The nanobody described here covers a surface made of an arginine-rich helix, nearby strands and the loops around them, where positive charges lie among aromatic and aliphatic side chains. This surface belongs to an Arm DNA-binding domain-containing protein from Pseudomonas. Every structure, and every gain, loss or lack of change in binding, is computed rather than measured.

Target sequence: MGTRMPLTALQVKNAAPRERDYGLADGGGLFLWIRAAGGKSWRFRFRLDAKQSHISLGTVDKVTLAQARGGCARFRRRLLRSYYQ

Starting nanobody: QVKLEESGGGSVQTGGSLRLTCAASGRTFSIYDMGWFRQAPGKEREFVSGIEVRSGSTGYADSVKGRFTISRDNAKNTVDLQMNSLKPEDTAIYYCAALAVDEDDPDGGPSLYWGQGTQVTVSS

Computed backbone of the complex, before any changes:
Amino acid sequence: MGTRMPLTALQVKNAAPRERDYGLADGGGLFLWIRAAGGKSWRFRFRLDAKQSHISLGTVDKVTLAQARGGCARFRRRLLRSYYQ
Amino acid sequence: QVKLEESGGGSVQTGGSLRLTCAASGRTFSIYDMGWFRQAPGKEREFVSGIEVRSGSTGYADSVKGRFTISRDNAKNTVDLQMNSLKPEDTAIYYCAALAVDEDDPDGGPSLYWGQGTQVTVSS
Repeated sequence: MGTRMPLTALQVKNAAPRERDYGLADGGGLFLWIRAAGGKSWRFRFRLDAKQSHISLGTVDKVTLAQARGGCARFRRRLLRSYYQ
Repeated sequence: QVKLEESGGGSVQTGGSLRLTCAASGRTFSIYDMGWFRQAPGKEREFVSGIEVRSGSTGYADSVKGRFTISRDNAKNTVDLQMNSLKPEDTAIYYCAALAVDEDDPDGGPSLYWGQGTQVTVSS
């Protein structure tokens, strides 16, 4: 259930570094990425033709959760519409 | 994991209408976007219409704007394409597509899944 529940702003703020880099899922391909050295950023993760990819959406200091969700949704629409264009 | 099945294809005369339905099935997925593509003989597969599930935001290829309407019922795992004012150039195999997250492997994010296609033939 944890990876299926959307993140809250409090969870984003309180996510602490661990022994290794890790991600917390918001849904729809959006991840909060937390580096072991510190620092938090947004990633949109996806698969095309069985290949895993991601795009950085920026750091938590510069990009809010709402902005990251908007960016992720726009990328999903582009993936669908532009896949064969 | 996600299985897409199209229905509603067939033959109609110019000016006619058809309604396509795509049913998504599987137990461990979350769908974020759905859409329709088509492929006429000898041509590349092209985008027709798409819908973002959460917002209901829709998009259409210029060639079908005003004639085709994509819709989704929140209570169903289906998306429909209402095709009105059909023309011979709409003749193609129509494919359903979905961007979905496999909840058994959610760390990968969404993948693009395809249906088998349904034939639409528009005669003069």

Residues are numbered sequentially along each chain, not by an antibody scheme. At the start, the binder's CDR1 and CDR2 loops place acidic side chains against the target helix at Arg76 and Arg77, while CDR3 runs along the target strand from Phe44 to Arg47. The binder's framework residues Phe37, Arg45, Phe47 and Trp114 together cover target Leu80, Arg81, Tyr83 and Tyr84. Each variant is made from the running best, initially this design, and compared with it.

What does Y32N do in CDR1? It is predicted to impair binding and is not kept. Binder Tyr32 rests against target Gly27, Gly28 and Arg76 and hydrogen-bonds to the Gly28 backbone. With asparagine, the binder cannot be placed reliably. Glycines leave the backbone exposed to a flat ring, and a short amide probably cannot cover that surface.

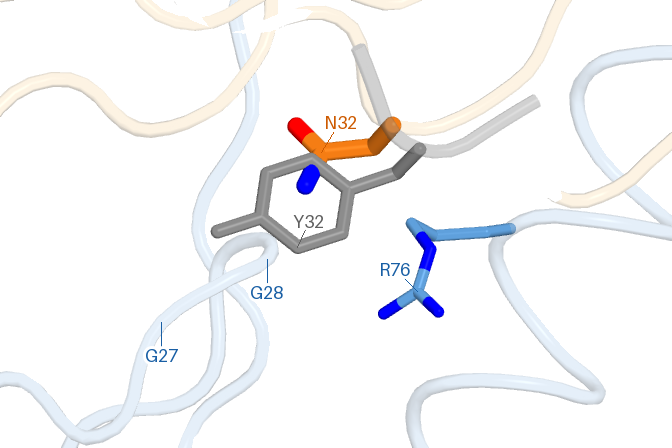
Y32N beside target Gly27, Gly28 and Arg76, with the old side chain in gray, the new one in orange and target residues in blue. Throughout, dashed lines are the polar contacts of just the one model drawn; the discussion ignores those that don't recur across predictions.

How does D33Y, at the next CDR1 position, fare? This change is also predicted to impair binding. Binder Asp33 forms a salt bridge with Arg76 on the target helix, whereas the tyrosine variant has no dependable modelled complex. Losing the negative charge beside several arginines is a likely cause, though the ring's bulk may contribute.

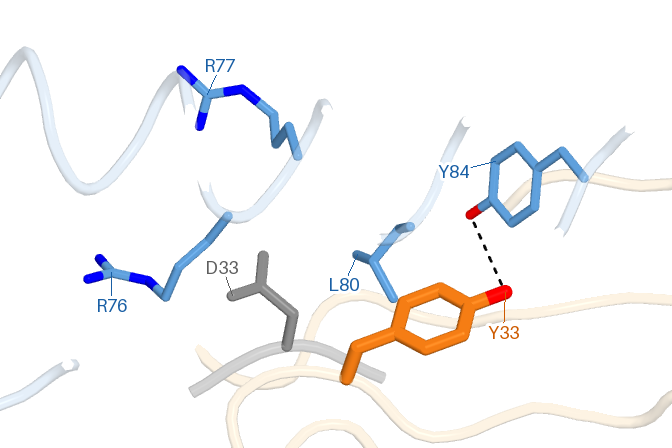
D33Y with target Arg76, Arg77, Leu80 and Tyr84.

What happens when G35N in CDR1 is paired with D105K in CDR3? The pair is predicted to impair binding. Binder Gly35 only grazes target Leu80, and binder Asp105 forms a salt bridge with target Arg47. The variant's own contacts are uncertain. Lysine could repel the arginine and asparagine could crowd the leucine, but their effects cannot be separated.

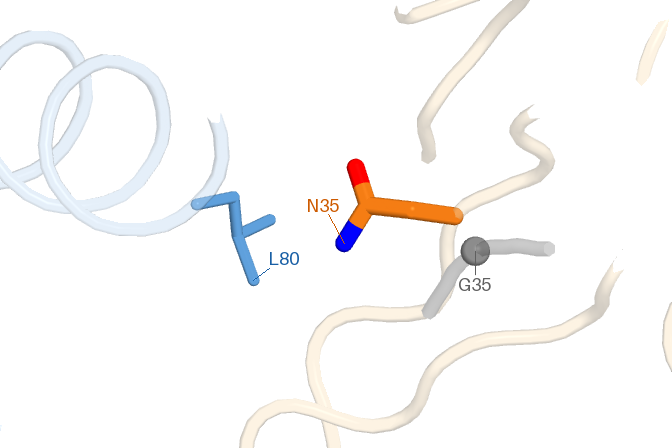
G35N near target Leu80.

How does the design respond to G109E in CDR3? The prediction is impaired binding. Binder Gly109 lies in light contact with target Gly29, Arg45 and Phe46, and no clear binding arrangement emerges with glutamate. Despite the nearby arginine, this spot may be too enclosed or nonpolar for a carboxylate.

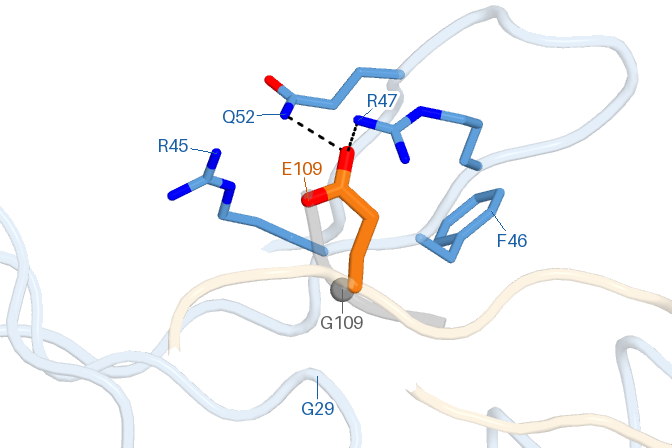
G109E among target Gly29, Arg45, Phe46, Arg47 and Gln52.

What comes of L112G, near the end of CDR3? Removing this side chain is predicted to impair binding. Binder Leu112 leans on the ring of target Tyr83, and the glycine variant's placement is unresolved. Glycine offers no comparable hydrophobic surface and may also loosen the loop.

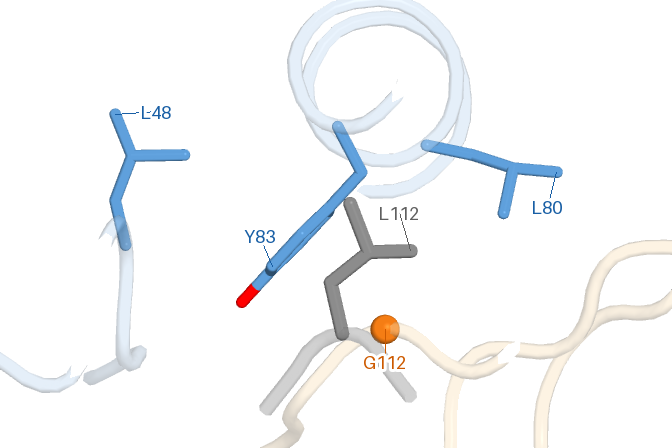
L112G with target Leu48, Leu80 and Tyr83.

And S111V, one residue earlier? It too is predicted to impair binding. Binder Ser111 makes only glancing contact with target Arg47, and the valine variant gives no trustworthy complex. So faint a contact does not explain the result.

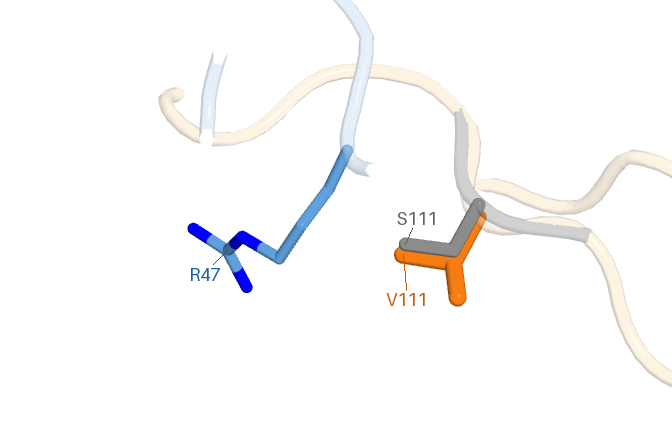
S111V beside target Arg47.

What is the effect of G59H in CDR2? Predicted binding stays about the same, so the change is not carried forward. Binder Gly59 brushes target Arg81, while histidine lies against target Arg77. There seems to be room for a ring here, but an added contact need not bring a benefit.

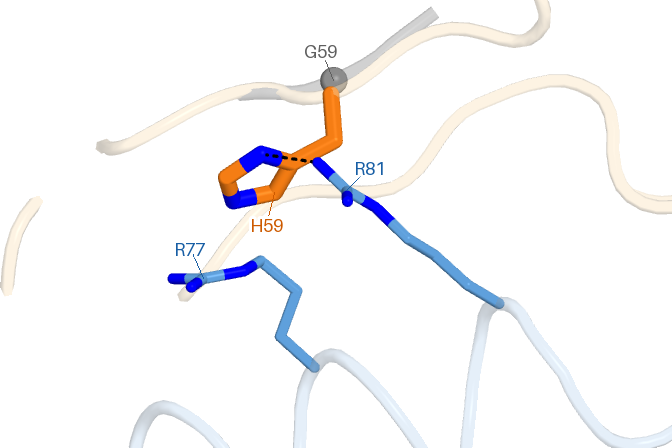
G59H with target Arg77 and Arg81.

What does E103L do in CDR3? It is predicted to leave binding essentially unchanged, and the starting design remains the running best. Binder Glu103 lies against target Arg4 and forms a salt bridge with it, whereas leucine just reaches target Gly2. Elsewhere, binder Leu99 gains contact with target Leu79, and binder Gly108 loses its backbone hydrogen bond to target Phe46. The salt bridge appears dispensable, or its loss is offset.

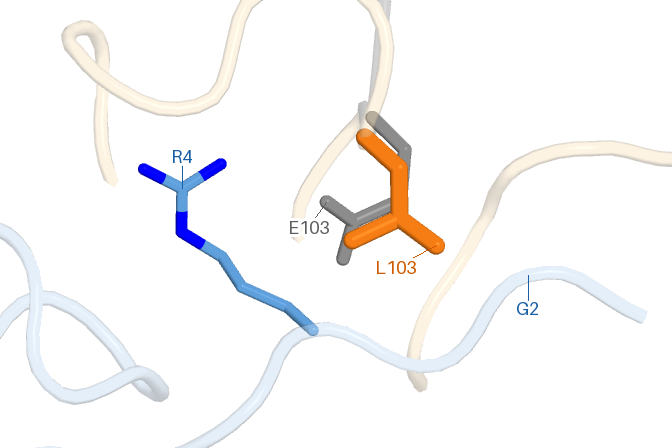
E103L near target Gly2 and Arg4.

How does P110F in CDR3 turn out? Phenylalanine here is predicted to impair binding. Binder Pro110 nestles against target Gly28, Phe44 and Phe46, and its backbone hydrogen-bonds to that of target Arg47. The variant cannot be positioned with confidence. Aromatic neighbours should suit a hydrophobic residue, so the new ring is probably too large for the space.

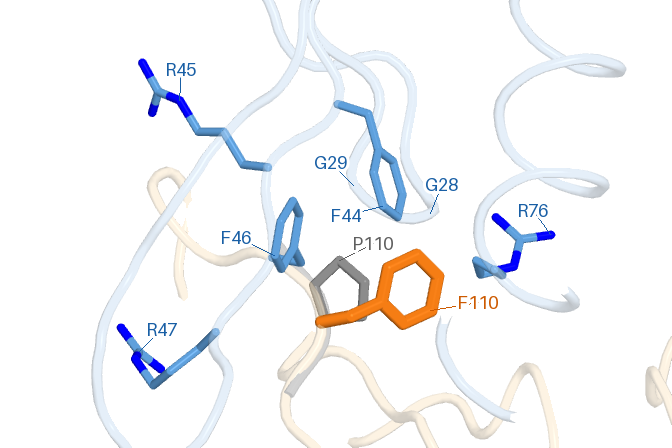
P110F with target Gly28, Gly29, Phe44, Phe46 and Arg47.

What about L99Y, early in CDR3? The change is predicted to impair binding. Binder Leu99 sits against Arg76 and Leu80 on the target helix, and the tyrosine variant's contacts cannot be established. A longer, rigid side chain with a polar tip may fit poorly where leucine meets the helix.

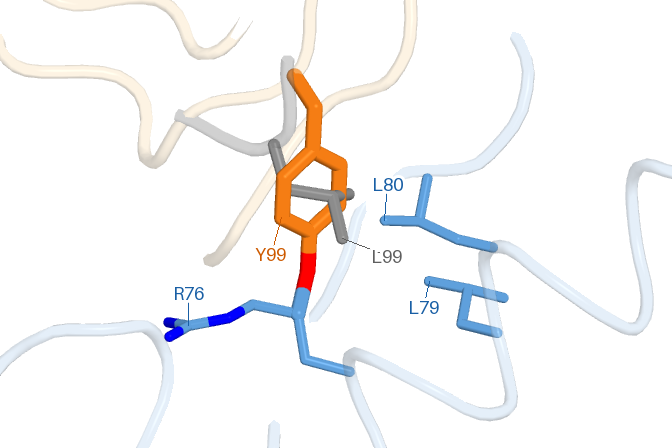
L99Y beside target Arg76, Leu79 and Leu80.

What happens with an aromatic residue at binder position 112, in L112F? Binding is predicted to be impaired. The contact between binder Leu112 and target Tyr83 gives way to a complex too uncertain to interpret. Since both glycine and phenylalanine do worse, leucine's size and shape seem to matter, beyond hydrophobicity alone.

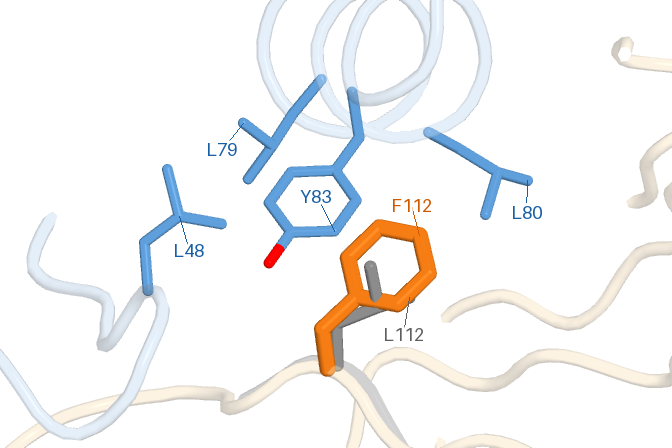
L112F among target Leu48, Leu79, Leu80 and Tyr83.

How does an added acid in CDR1, Y32E, perform? It is predicted to impair binding. Binder Tyr32 covers target Gly27, Gly28 and Arg76, and no reliable arrangement is found for glutamate. An acid could in principle pair with that arginine, but it apparently cannot stand in for the ring and its hydrogen bond.

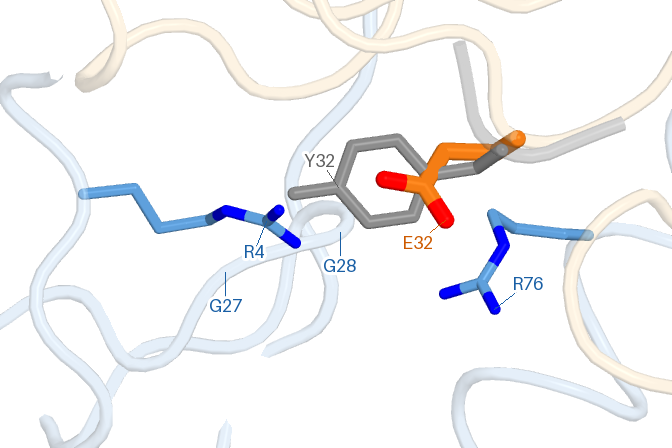
Y32E with target Arg4, Gly27, Gly28 and Arg76.

What if Y32E comes with G108F in CDR3? The combination is predicted to impair binding, so the starting design still stands. Besides removing the tyrosine, it alters binder Gly108, whose backbone hydrogen-bonds to target Phe46 and Gln52. The resulting interface is undefined. Phenylalanine might restrict the loop's shape, but Y32E is already unfavorable alone, so the effect of G108F is unknown.

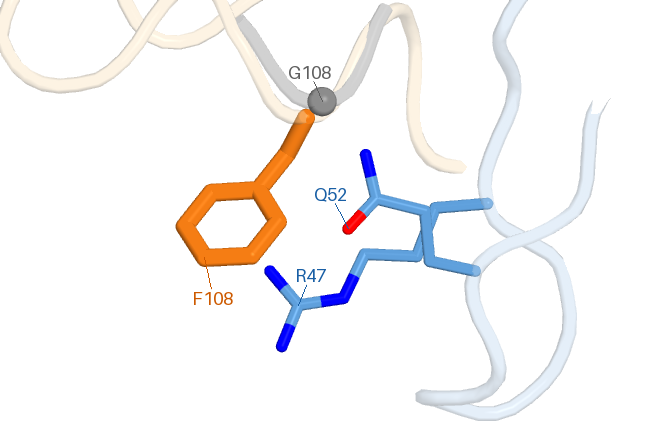
G108F near target Arg47 and Gln52.

What follows from pairing E103D with G109I, both in CDR3? Together they are predicted to improve binding, and this variant becomes the running best. Where binder Gly109 made only light contact, isoleucine fits against target Phe31, Arg45, Phe46, Arg47 and Gln52. The shorter acid at binder position 103 gives up the salt bridge to target Arg4 and rests against target Gly2.

Neighbouring contacts shift too. Binder Asp107 trades a backbone hydrogen bond to target Arg45 for a salt bridge with target Arg47 and a hydrogen bond to target Gln52. Binder Gly108 loses its hydrogen bonds to target Phe46 and Gln52, and binder Leu99 reaches target Leu79. Isoleucine plausibly fills a space lined by rings and the carbon stems of polar side chains, which could also explain why glutamate does poorly there. Neither change is tested alone, however, so the credit belongs to the pair.

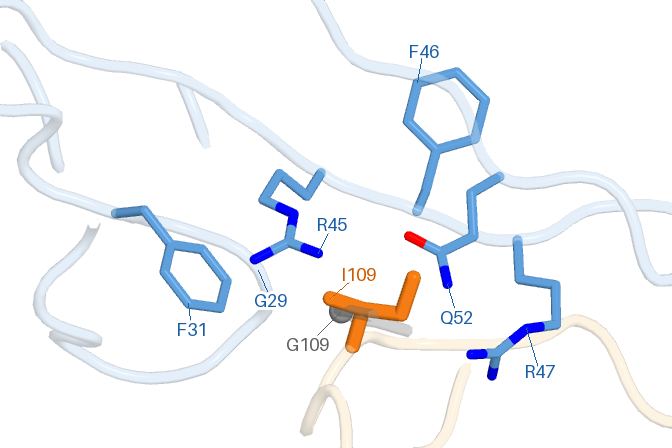
G109I among target Gly29, Phe31, Arg45, Phe46, Arg47 and Gln52.

What does Y32E do in this new background? It is predicted to impair binding severely. In the running best, binder Tyr32 retains its contacts with target Gly27, Gly28 and Arg76, and glutamate again leaves the complex unresolved. The altered CDR3 does not appear to make the tyrosine expendable.

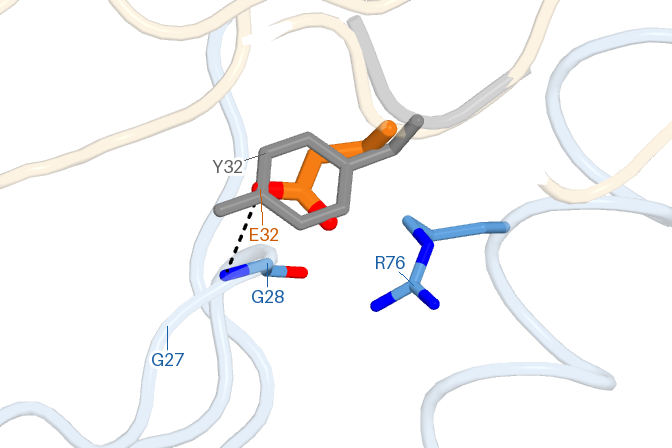
Y32E beside target Gly27, Gly28 and Arg76.

How do Y32L in CDR1 and S111E in CDR3 fare together? They are predicted to impair binding, and neither is kept. Binder Ser111 now hydrogen-bonds to target Arg47, so this variant replaces both that serine and the tyrosine bonded to target Gly28. Its new contacts cannot be read reliably. Leucine has no hydroxyl and glutamate may be too long for the serine's place, so either could be responsible.

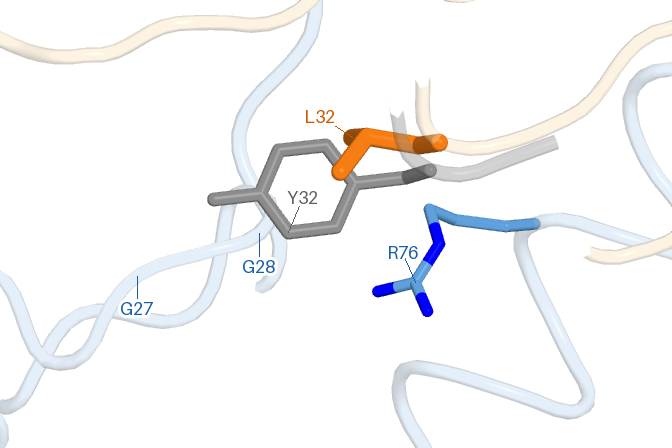
Y32L with target Gly27, Gly28 and Arg76.

What about Y32V on its own? Valine is predicted to impair binding. No convincing arrangement replaces the one in which binder Tyr32 spans target Gly27, Gly28 and Arg76. Polar, acidic and aliphatic replacements all do worse, suggesting that the site favors tyrosine's reach, flat face and hydroxyl.

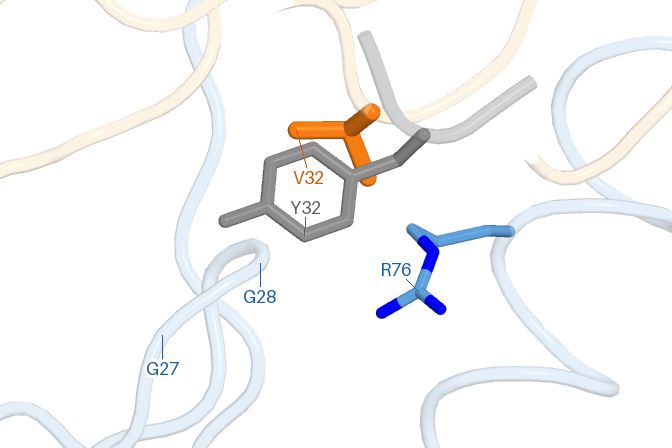
Y32V near target Gly27, Gly28 and Arg76.

What does valine do in CDR3, as P110V? This change is predicted to improve binding greatly and joins E103D and G109I in the running best. Just before the change, binder Pro110 contacts target Gly28, Gly29 and Phe46. Valine keeps these contacts and the backbone hydrogen bond with target Arg47, and also reaches target Phe44. Binder Leu112 gains its own backbone hydrogen bond to the backbone of target Arg47.

A compact, branched side chain probably fills a space too small for phenylalanine. Valine also favors an extended backbone, so replacing proline's constrained ring may help CDR3 pair with the target strand.

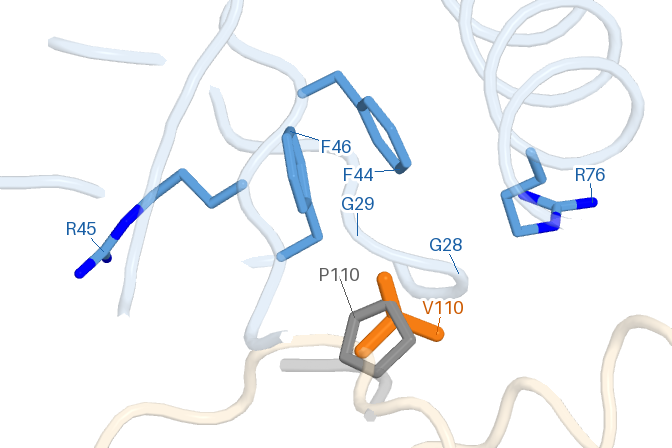
P110V with target Gly28, Gly29, Phe44, Arg45, Phe46 and Arg76.

What is the effect of D33E in CDR1? The longer acid is predicted to improve binding and is carried forward. Binder Asp33 pairs with target Arg76, whereas glutamate lies along target Arg76 and Arg77 and forms a salt bridge with target Arg81. Elsewhere, binder Asp103 gains a hydrogen bond to target Thr3, binder Glu52 loses its salt bridge to target Arg76, and binder Asp105 loses a backbone hydrogen bond to target Arg4. The extra methylene seems to add reach and packing while preserving the charge that D33Y removes.

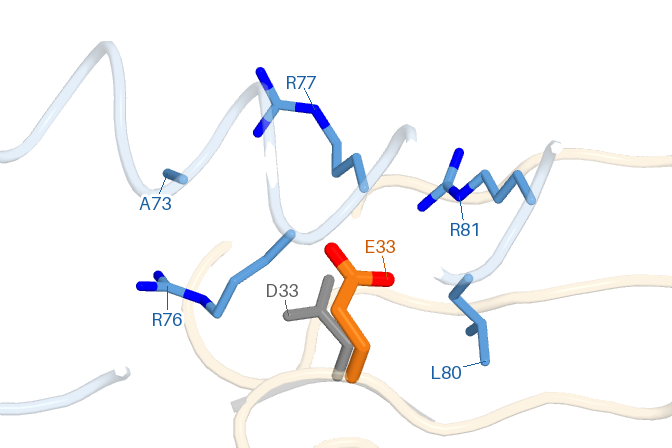
D33E beside target Ala73, Arg76, Arg77, Leu80 and Arg81.

The best design overall carries D33E, E103D, G109I and P110V. Together these changes are predicted to improve binding greatly over the start, and the interface is modelled with confidence.

Final nanobody: QVKLEESGGGSVQTGGSLRLTCAASGRTFSIYEMGWFRQAPGKEREFVSGIEVRSGSTGYADSVKGRFTISRDNAKNTVDLQMNSLKPEDTAIYYCAALAVDDDDPDGIVSLYWGQGTQVTVSS

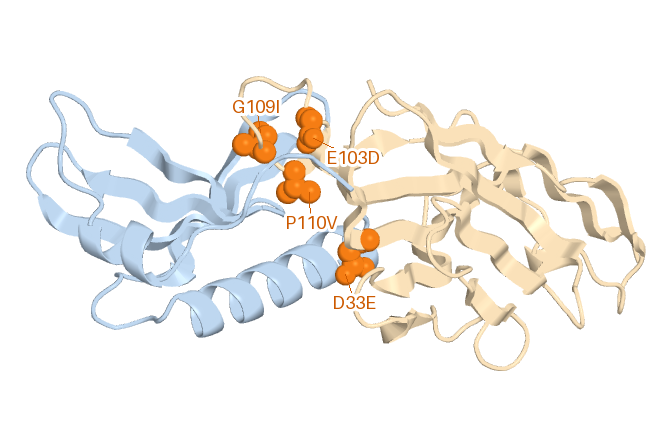
The whole final complex, with the target in pale blue, the binder in pale orange and the side chains that differ from the start as orange spheres.

Against this target, the predictions favor a CDR3 that pairs its backbone with target Arg47 and presents medium-sized aliphatic side chains. Binder Val110 fits against target Phe44 and Phe46, binder Ile109 (introduced together with Asp103) reaches target Phe31, and binder Leu112 meets target Leu48 and Tyr83. Binder Asp105, Asp107 and Ser111 supply polar partners for target Arg47.

On the helix side, they favor binder Tyr32 across target Gly28 and Arg76, binder Leu99 against the helix's leucines, and acids at binder positions 33 and 52 facing its arginines, with glutamate preferred at 33. The binder's framework aromatics cover the end of the helix and the tyrosines beyond it, though neither they nor Glu52 are varied here. Binder positions 59 and 103 appear more tolerant.

The predictions disfavor replacing binder Tyr32, placing aromatic rings at binder positions 33, 99, 110 or 112, and using glutamate at 109, valine at 111 or glycine at 112. Even on this arginine-rich surface, they favor an acid only where its position and length suit the site.